A glutamate on a loop of bacterial 6-carboxy-5,6,7,8-tetrahydropterin synthase drew hydrogen bonds from three serines of the starting nanobody at once. It lay at the end of a strand that formed the binding site together with nearby helices and loops. Every structure and effect on binding described here was computed, not measured in an experiment.

Target sequence: MYISTKRFTGYPCTHRQWRDEGHCRFVHGYSREFSFWFKAKTLDEKGWVMDFGGFKEFKTFLDDTFDHTFLANADDPELPLFEEMHKKGIVKLRVLESVGMEGTSKFLHQKMNEYLDKKTGGRVYCFRVETRENEKNSGLYEEDKSGFSAV

Starting nanobody: QVQLQESGGGLVQAGGSLRLSCAASGRSFSDYSMGWYRQAPGKEREFVATIFSSGVTNYADSVKGRFTISRDNAKNTVYLQMNSLKPEDTAVYYCAAFLLLWLTRDGYSTGGIDYWGQGTQVTVSS

Backbone model:
């Protein structure tokens, strides 16, 4: 089993945890970072798990989702206000089921594996994603897949 | 991979009702949020309604109060109940599966949609 990693950095975005009764209920922002762990049983013809050039479309998706955007929960009661702010050019709104680090990692795990299935025909699997909000904190999502599990 | 198949389209008189169904093949249906988009001849595909995996719904302003989106995870099916239909509702209706929505000036864009159905025609006669 071969393992490789890729990190994408420099994603300034904002969000809020609307259910929080403390400071996280206010809109706030971080420059998020995303790390991906890939595994494959075989290398490609160049001896790689995954070519760096194979991430251009995925980077475009990351840019469109997390670069200077406002991430809102689908169930946020203030969503109509945020939609108005978007129409007025105040925010670039993105609506998700979860906007926190752990939920973002699960979201990206699914998006990356859909991308890898199309790009590699199932040869490469992403088993771990980390979303880091700052030097102190991150959230991870990990999922084994049958036929790729070492244990 | 998810495949989506719409049904329930047809010809209906203005003021009438129609119920669209979208059956999903694949085992990850409950992980996806679902939606309906529509495309009239010569126009771009436009947002109609969404239902998130949490059950939260959103509607285009043009259909609020007339259309209702729902889902049945046991049947891997999403529905669109269309009441008080108008000739302006005439379009091909597409089922969509997604994890993310983008907002545009005219509603939620197609840019975040992961999977599309083949479409079903709805024609509303005056």

Numbering runs sequentially along each chain, without an antibody scheme. The nanobody's CDR1 and CDR2 loops met that glutamate, E97, while CDR3 lay along the target's L93–L96 strand. Every mutation was in the nanobody, and each design was built on and compared with the best so far, the baseline.

## Y115→F

Y115 in CDR3 only grazed the target's E114. Removing its hydroxyl left predicted binding about the same, and the baseline stayed. F115 made no lasting contact, suggesting that the hydroxyl had contributed little.

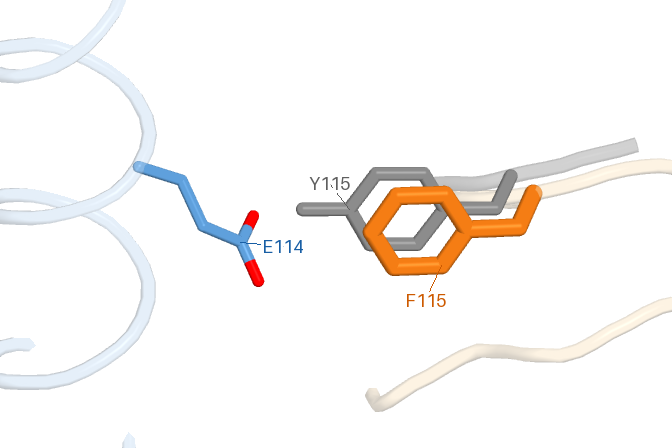
Y115→F beside the target's E114, with the old side chain in gray, the new one in orange and the target in blue. These views use one predicted model apiece and draw its polar contacts as dashes; a bond that most other predictions lack is treated as absent in the text.

## W102→I

The large ring of W102 in CDR3 rested against the target's D64 and R94. With isoleucine there, the design was predicted to bind more tightly and became the baseline.

I102 kept only the R94 contact. Elsewhere, the nanobody's D31 gained a salt bridge to the target's K106, while its S33 and S53 lost their hydrogen bonds to E97. A compact side chain may fit better against the arginine, though these distant shifts blur the explanation.

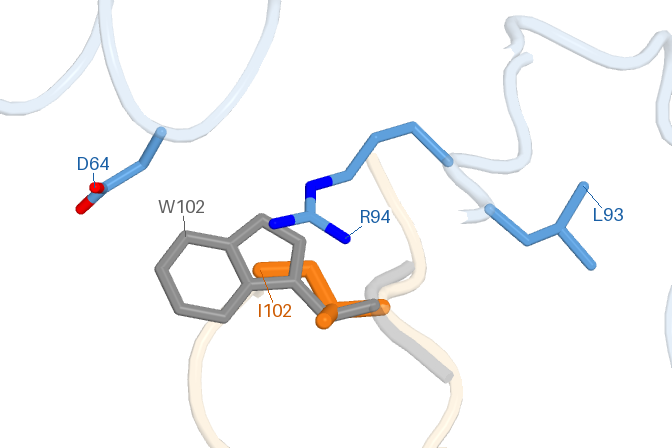
W102→I with the target's D64, L93 and R94.

## L103→N + T104→V

In CDR3, L103 lay against the target's E83, H86 and L93, and its backbone hydrogen-bonded to H86, which T104 just brushed. The double mutant was predicted to bind far more weakly and was dropped.

It could not be placed reliably on the target, so its contacts were unknown. A polar amide may be costly to bury beside L93, but neither mutation was tested alone.

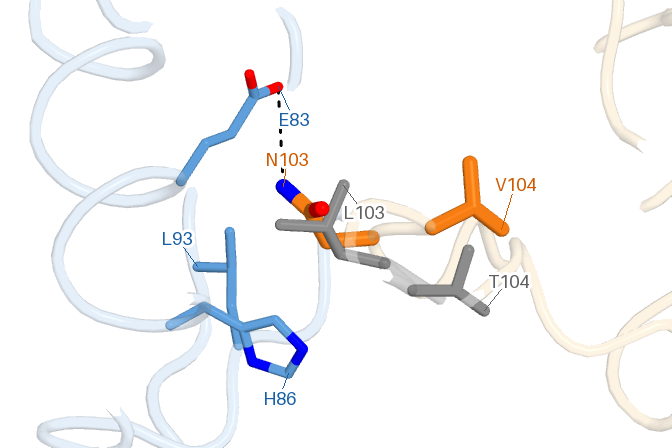
L103→N + T104→V with the target's E83, H86 and L93.

## Y108→L

Y108 in CDR3 hydrogen-bonded to the target's E83 and leaned on V95. The leucine version was predicted to bind more weakly, so tyrosine stayed.

L108 had no stable partner. Around the target's E97, the nanobody's S33 and S53 regained hydrogen bonds and S54 lost one. Leucine probably fell short because it has neither tyrosine's reach nor a hydroxyl to offer a carboxylate.

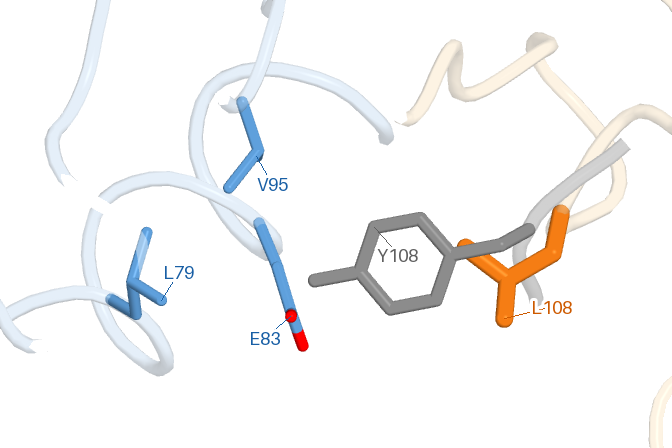
Y108→L with the target's L79, E83 and V95.

## V56→Y

V56 in CDR2 touched D75 on a target loop. Tyrosine made no appreciable difference to predicted binding and was not kept. The ring reached A74 as well as D75, but covering more of this loop apparently added little.

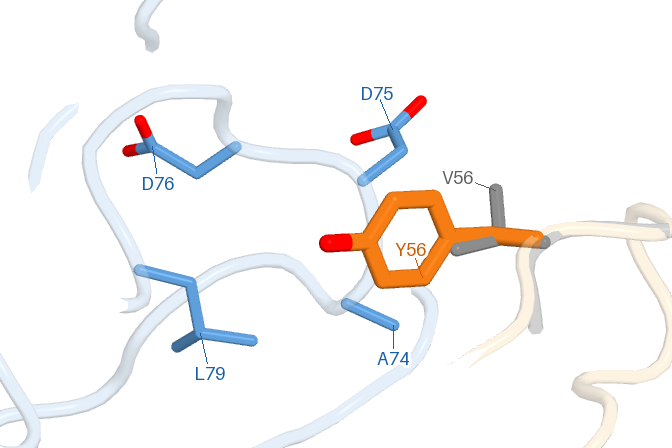
V56→Y with the target's A74, D75, D76 and L79.

## S53→R + G111→R

S53 in CDR2 was scarcely in contact with the target's E97, and G111 in CDR3 had no regular partner. With two arginines, the nanobody was predicted to bind more tightly, and both entered the baseline.

R53 lay against E97, forming a salt bridge and a backbone hydrogen bond with it. R111 bridged to the target's D64, although it also approached the positive R94. The nanobody's D31 lost its bridge to K106. Pairing with two acidic residues plausibly explains the gain, but neither arginine's share was isolated.

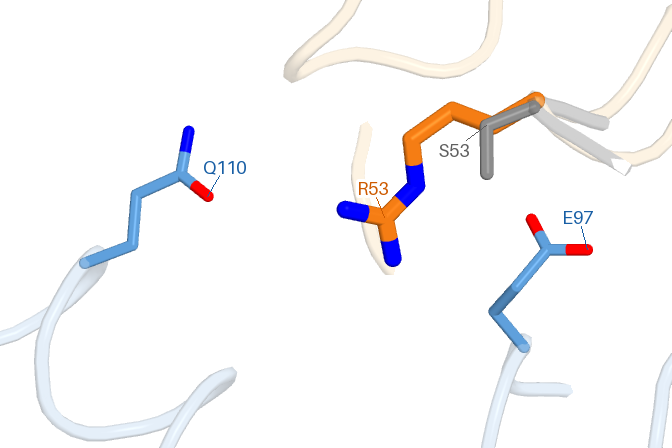
S53→R with the target's E97 and Q110.

## S28→T

S28 in CDR1 had no persistent contact with the target. Predicted binding was essentially unchanged with threonine, and the baseline stood. T28 found no partner either, so its extra methyl group presumably had nothing to act on.

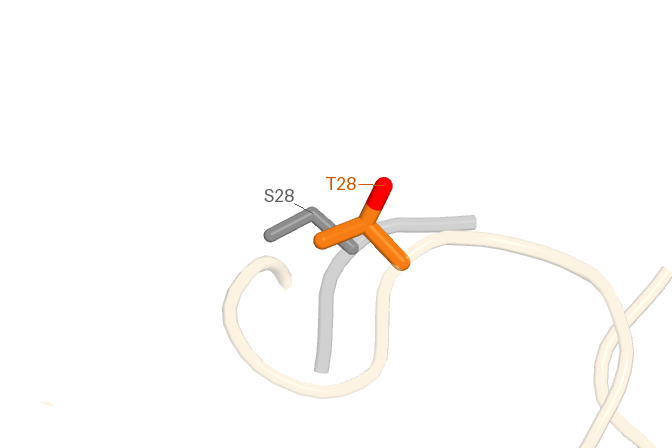
S28→T, with no target residue near enough to draw.

## L99→P + L101→F

L99 in CDR3 sat against F107, Q110 and K111 on a target helix, while L101 shared a backbone hydrogen bond with the target's V95. This design was predicted to bind much more weakly, and both leucines stayed.

No dependable bound arrangement emerged. Proline restricts the backbone and might have distorted the stretch that pairs with the strand, or phenylalanine might have crowded it. The two effects could not be separated.

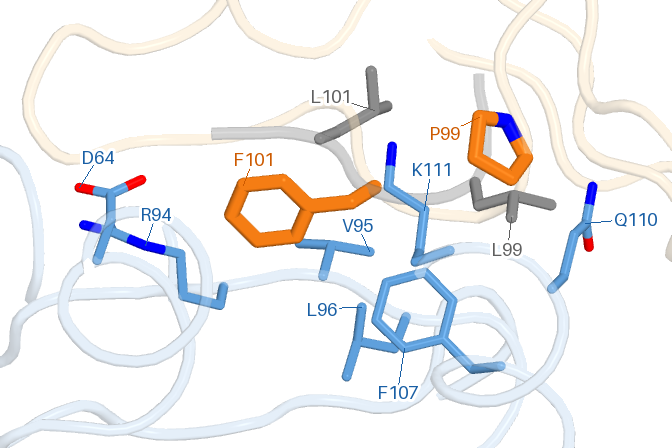
L99→P + L101→F with target residues including V95, F107, Q110 and K111.

## L103→A

This mutation trimmed the CDR3 leucine that touched the target's E83, H86 and L93 down to a methyl side chain. The result was predicted to bind far more tightly and took over as the baseline.

A103 gave up E83 but still touched H86 and L93 and kept the backbone bond to H86. It also gained a backbone-to-backbone hydrogen bond with L93, while the nanobody's R53 lost its packing against E97. The smaller side chain probably let CDR3 settle closer and pair more fully with the target strand.

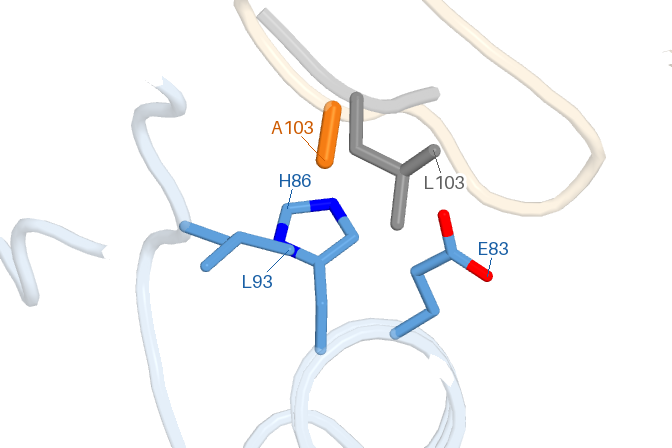
L103→A with the target's E83, H86 and L93.

## L99→D

Here L99, nestled against the target's F107, Q110 and K111, was changed alone. With aspartate, the nanobody was predicted to bind far more weakly, so leucine was retained.

D99 still touched F107 and hydrogen-bonded to Q110, but made no salt bridge with K111. The patch seems to act as a greasy surface, made of an aromatic ring and the carbon stems of polar side chains, where one hydrogen bond would not repay stripping water from a charge.

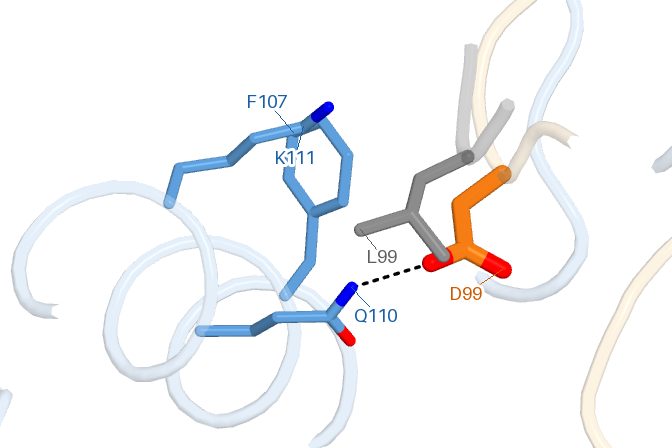
L99→D with the target's F107, Q110 and K111.

## R53→L

R53 in CDR2 held a salt bridge to the target's E97. The leucine design was predicted to bind about equally well, and arginine remained.

L53 rested against E97 and hydrogen-bonded to it through the backbone. These contacts apparently made up for the salt bridge, suggesting that positive charge was optional here.

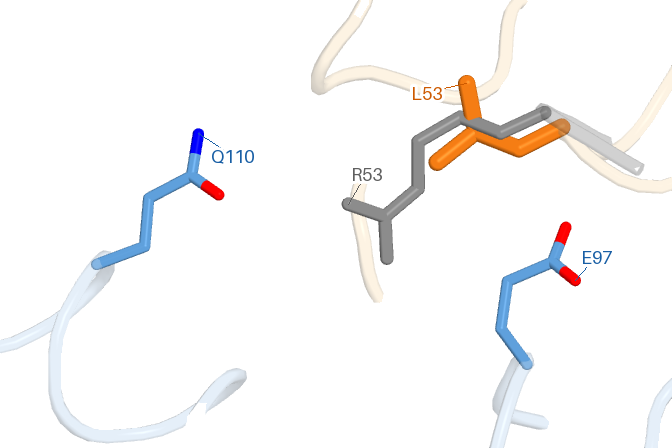
R53→L with the target's E97 and Q110.

## V56→S

V56, still against the target's D75, was swapped for a small polar residue. Predicted binding hardly moved, and the baseline was unchanged.

S56 touched both A74 and D75. The nanobody's F52 picked up the target's L96, while R53 lost its salt bridge. With valine, tyrosine and serine faring alike, position 56 looked tolerant of both size and polarity.

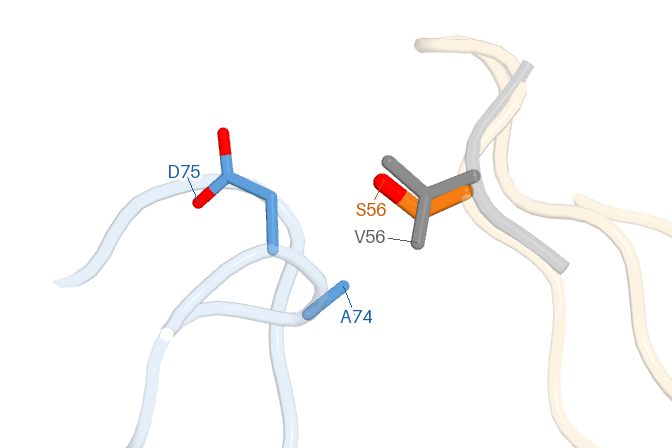
V56→S with the target's A74 and D75.

## R105→G

R105 in CDR3 skimmed the target's H86 and K87. Removing its whole side chain had little effect on predicted binding, and the mutation was not carried forward.

G105 stayed just as marginally in contact, and the nanobody's A103 lost its backbone bond to H86. Neither that bond nor the arginine seemed essential.

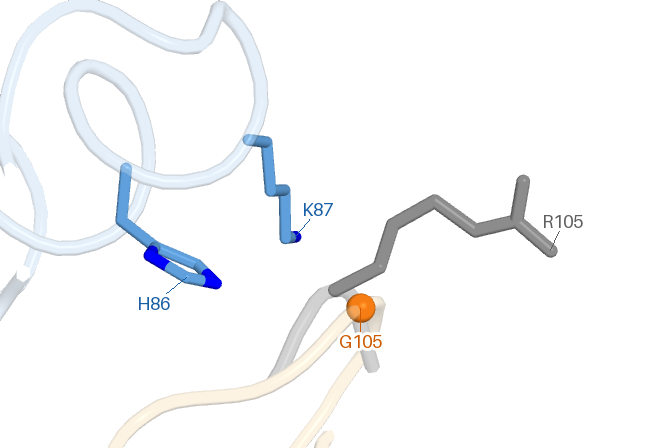
R105→G with the target's H86 and K87.

## S33→L

S33 in CDR1 lay at the edge of contact with the target's E97. Leucine gave a design predicted to bind more weakly, which was set aside.

L33 pressed against E97, as did the nanobody's R53, but F52 lost its contact with that glutamate and S54 lost both hydrogen bonds to it. The added bulk likely displaced partners better suited to a carboxylate.

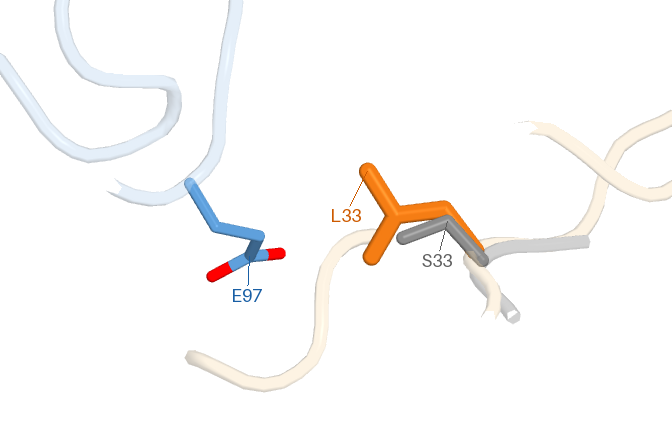
S33→L with the target's E97.

## A103→P + Y115→F

In CDR3, A103 touched the target's H86 and L93 and made backbone hydrogen bonds to both, while Y115 barely reached E114. The pair of mutations gave a nanobody predicted to bind more weakly, and the baseline held.

P103 kept its other contacts but lost the bond to L93, and F115 settled against E114. The nanobody's R53 lost its salt bridge and neared the target's positive K106, while Y108 slipped off V95. Proline is the likelier cause, since it has no backbone NH to donate and Y115→F alone had been neutral in the starting design.

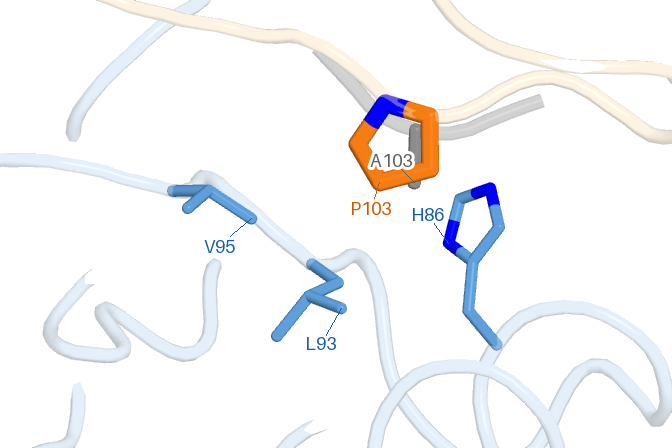
A103→P with the target's H86, L93 and V95.

## The final baseline

The best design carried S53→R + W102→I + L103→A + G111→R and was predicted to bind far more tightly than the start, with a confidently modelled interface.

Final sequence: QVQLQESGGGLVQAGGSLRLSCAASGRSFSDYSMGWYRQAPGKEREFVATIFRSGVTNYADSVKGRFTISRDNAKNTVYLQMNSLKPEDTAVYYCAAFLLLIATRDGYSTRGIDYWGQGTQVTVSS

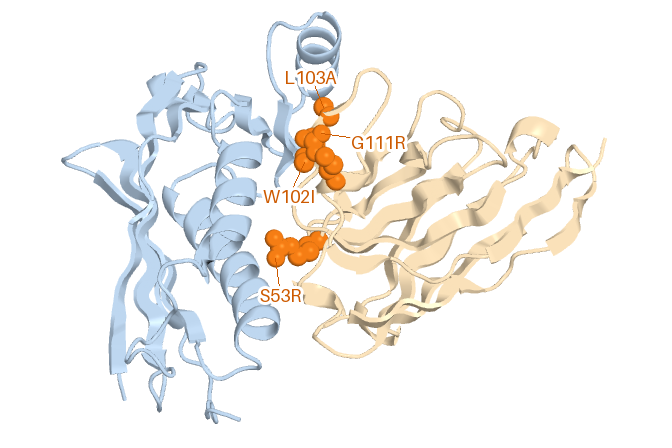
The whole final complex, with the target in pale blue, the nanobody in pale orange and side chains that differ from the start as orange spheres.

## What this target wants

The predictions favored a CDR3 whose backbone paired with the target strand, position 101 with V95 and position 103 with L93. Small alanine did best at 103, and isoleucine beat tryptophan at 102. Position 99 favored hydrophobic leucine against the target's F107, which the untested L100 also touched, and position 108 favored a tyrosine able to reach E83 and V95.

Around that core, the favored design gave the target's acidic residues partners: F52, R53 and S54 for E97, and R111 for D64. The arginines helped as a pair, though leucine served as well at 53. Nanobody positions 28, 56, 105 and 115 tolerated the single mutations tried.

The predictions argued against aspartate at 99 and leucine at 33 or 108. On the less direct evidence of double mutants, they also discouraged proline in the 99–103 stretch and asparagine at 103.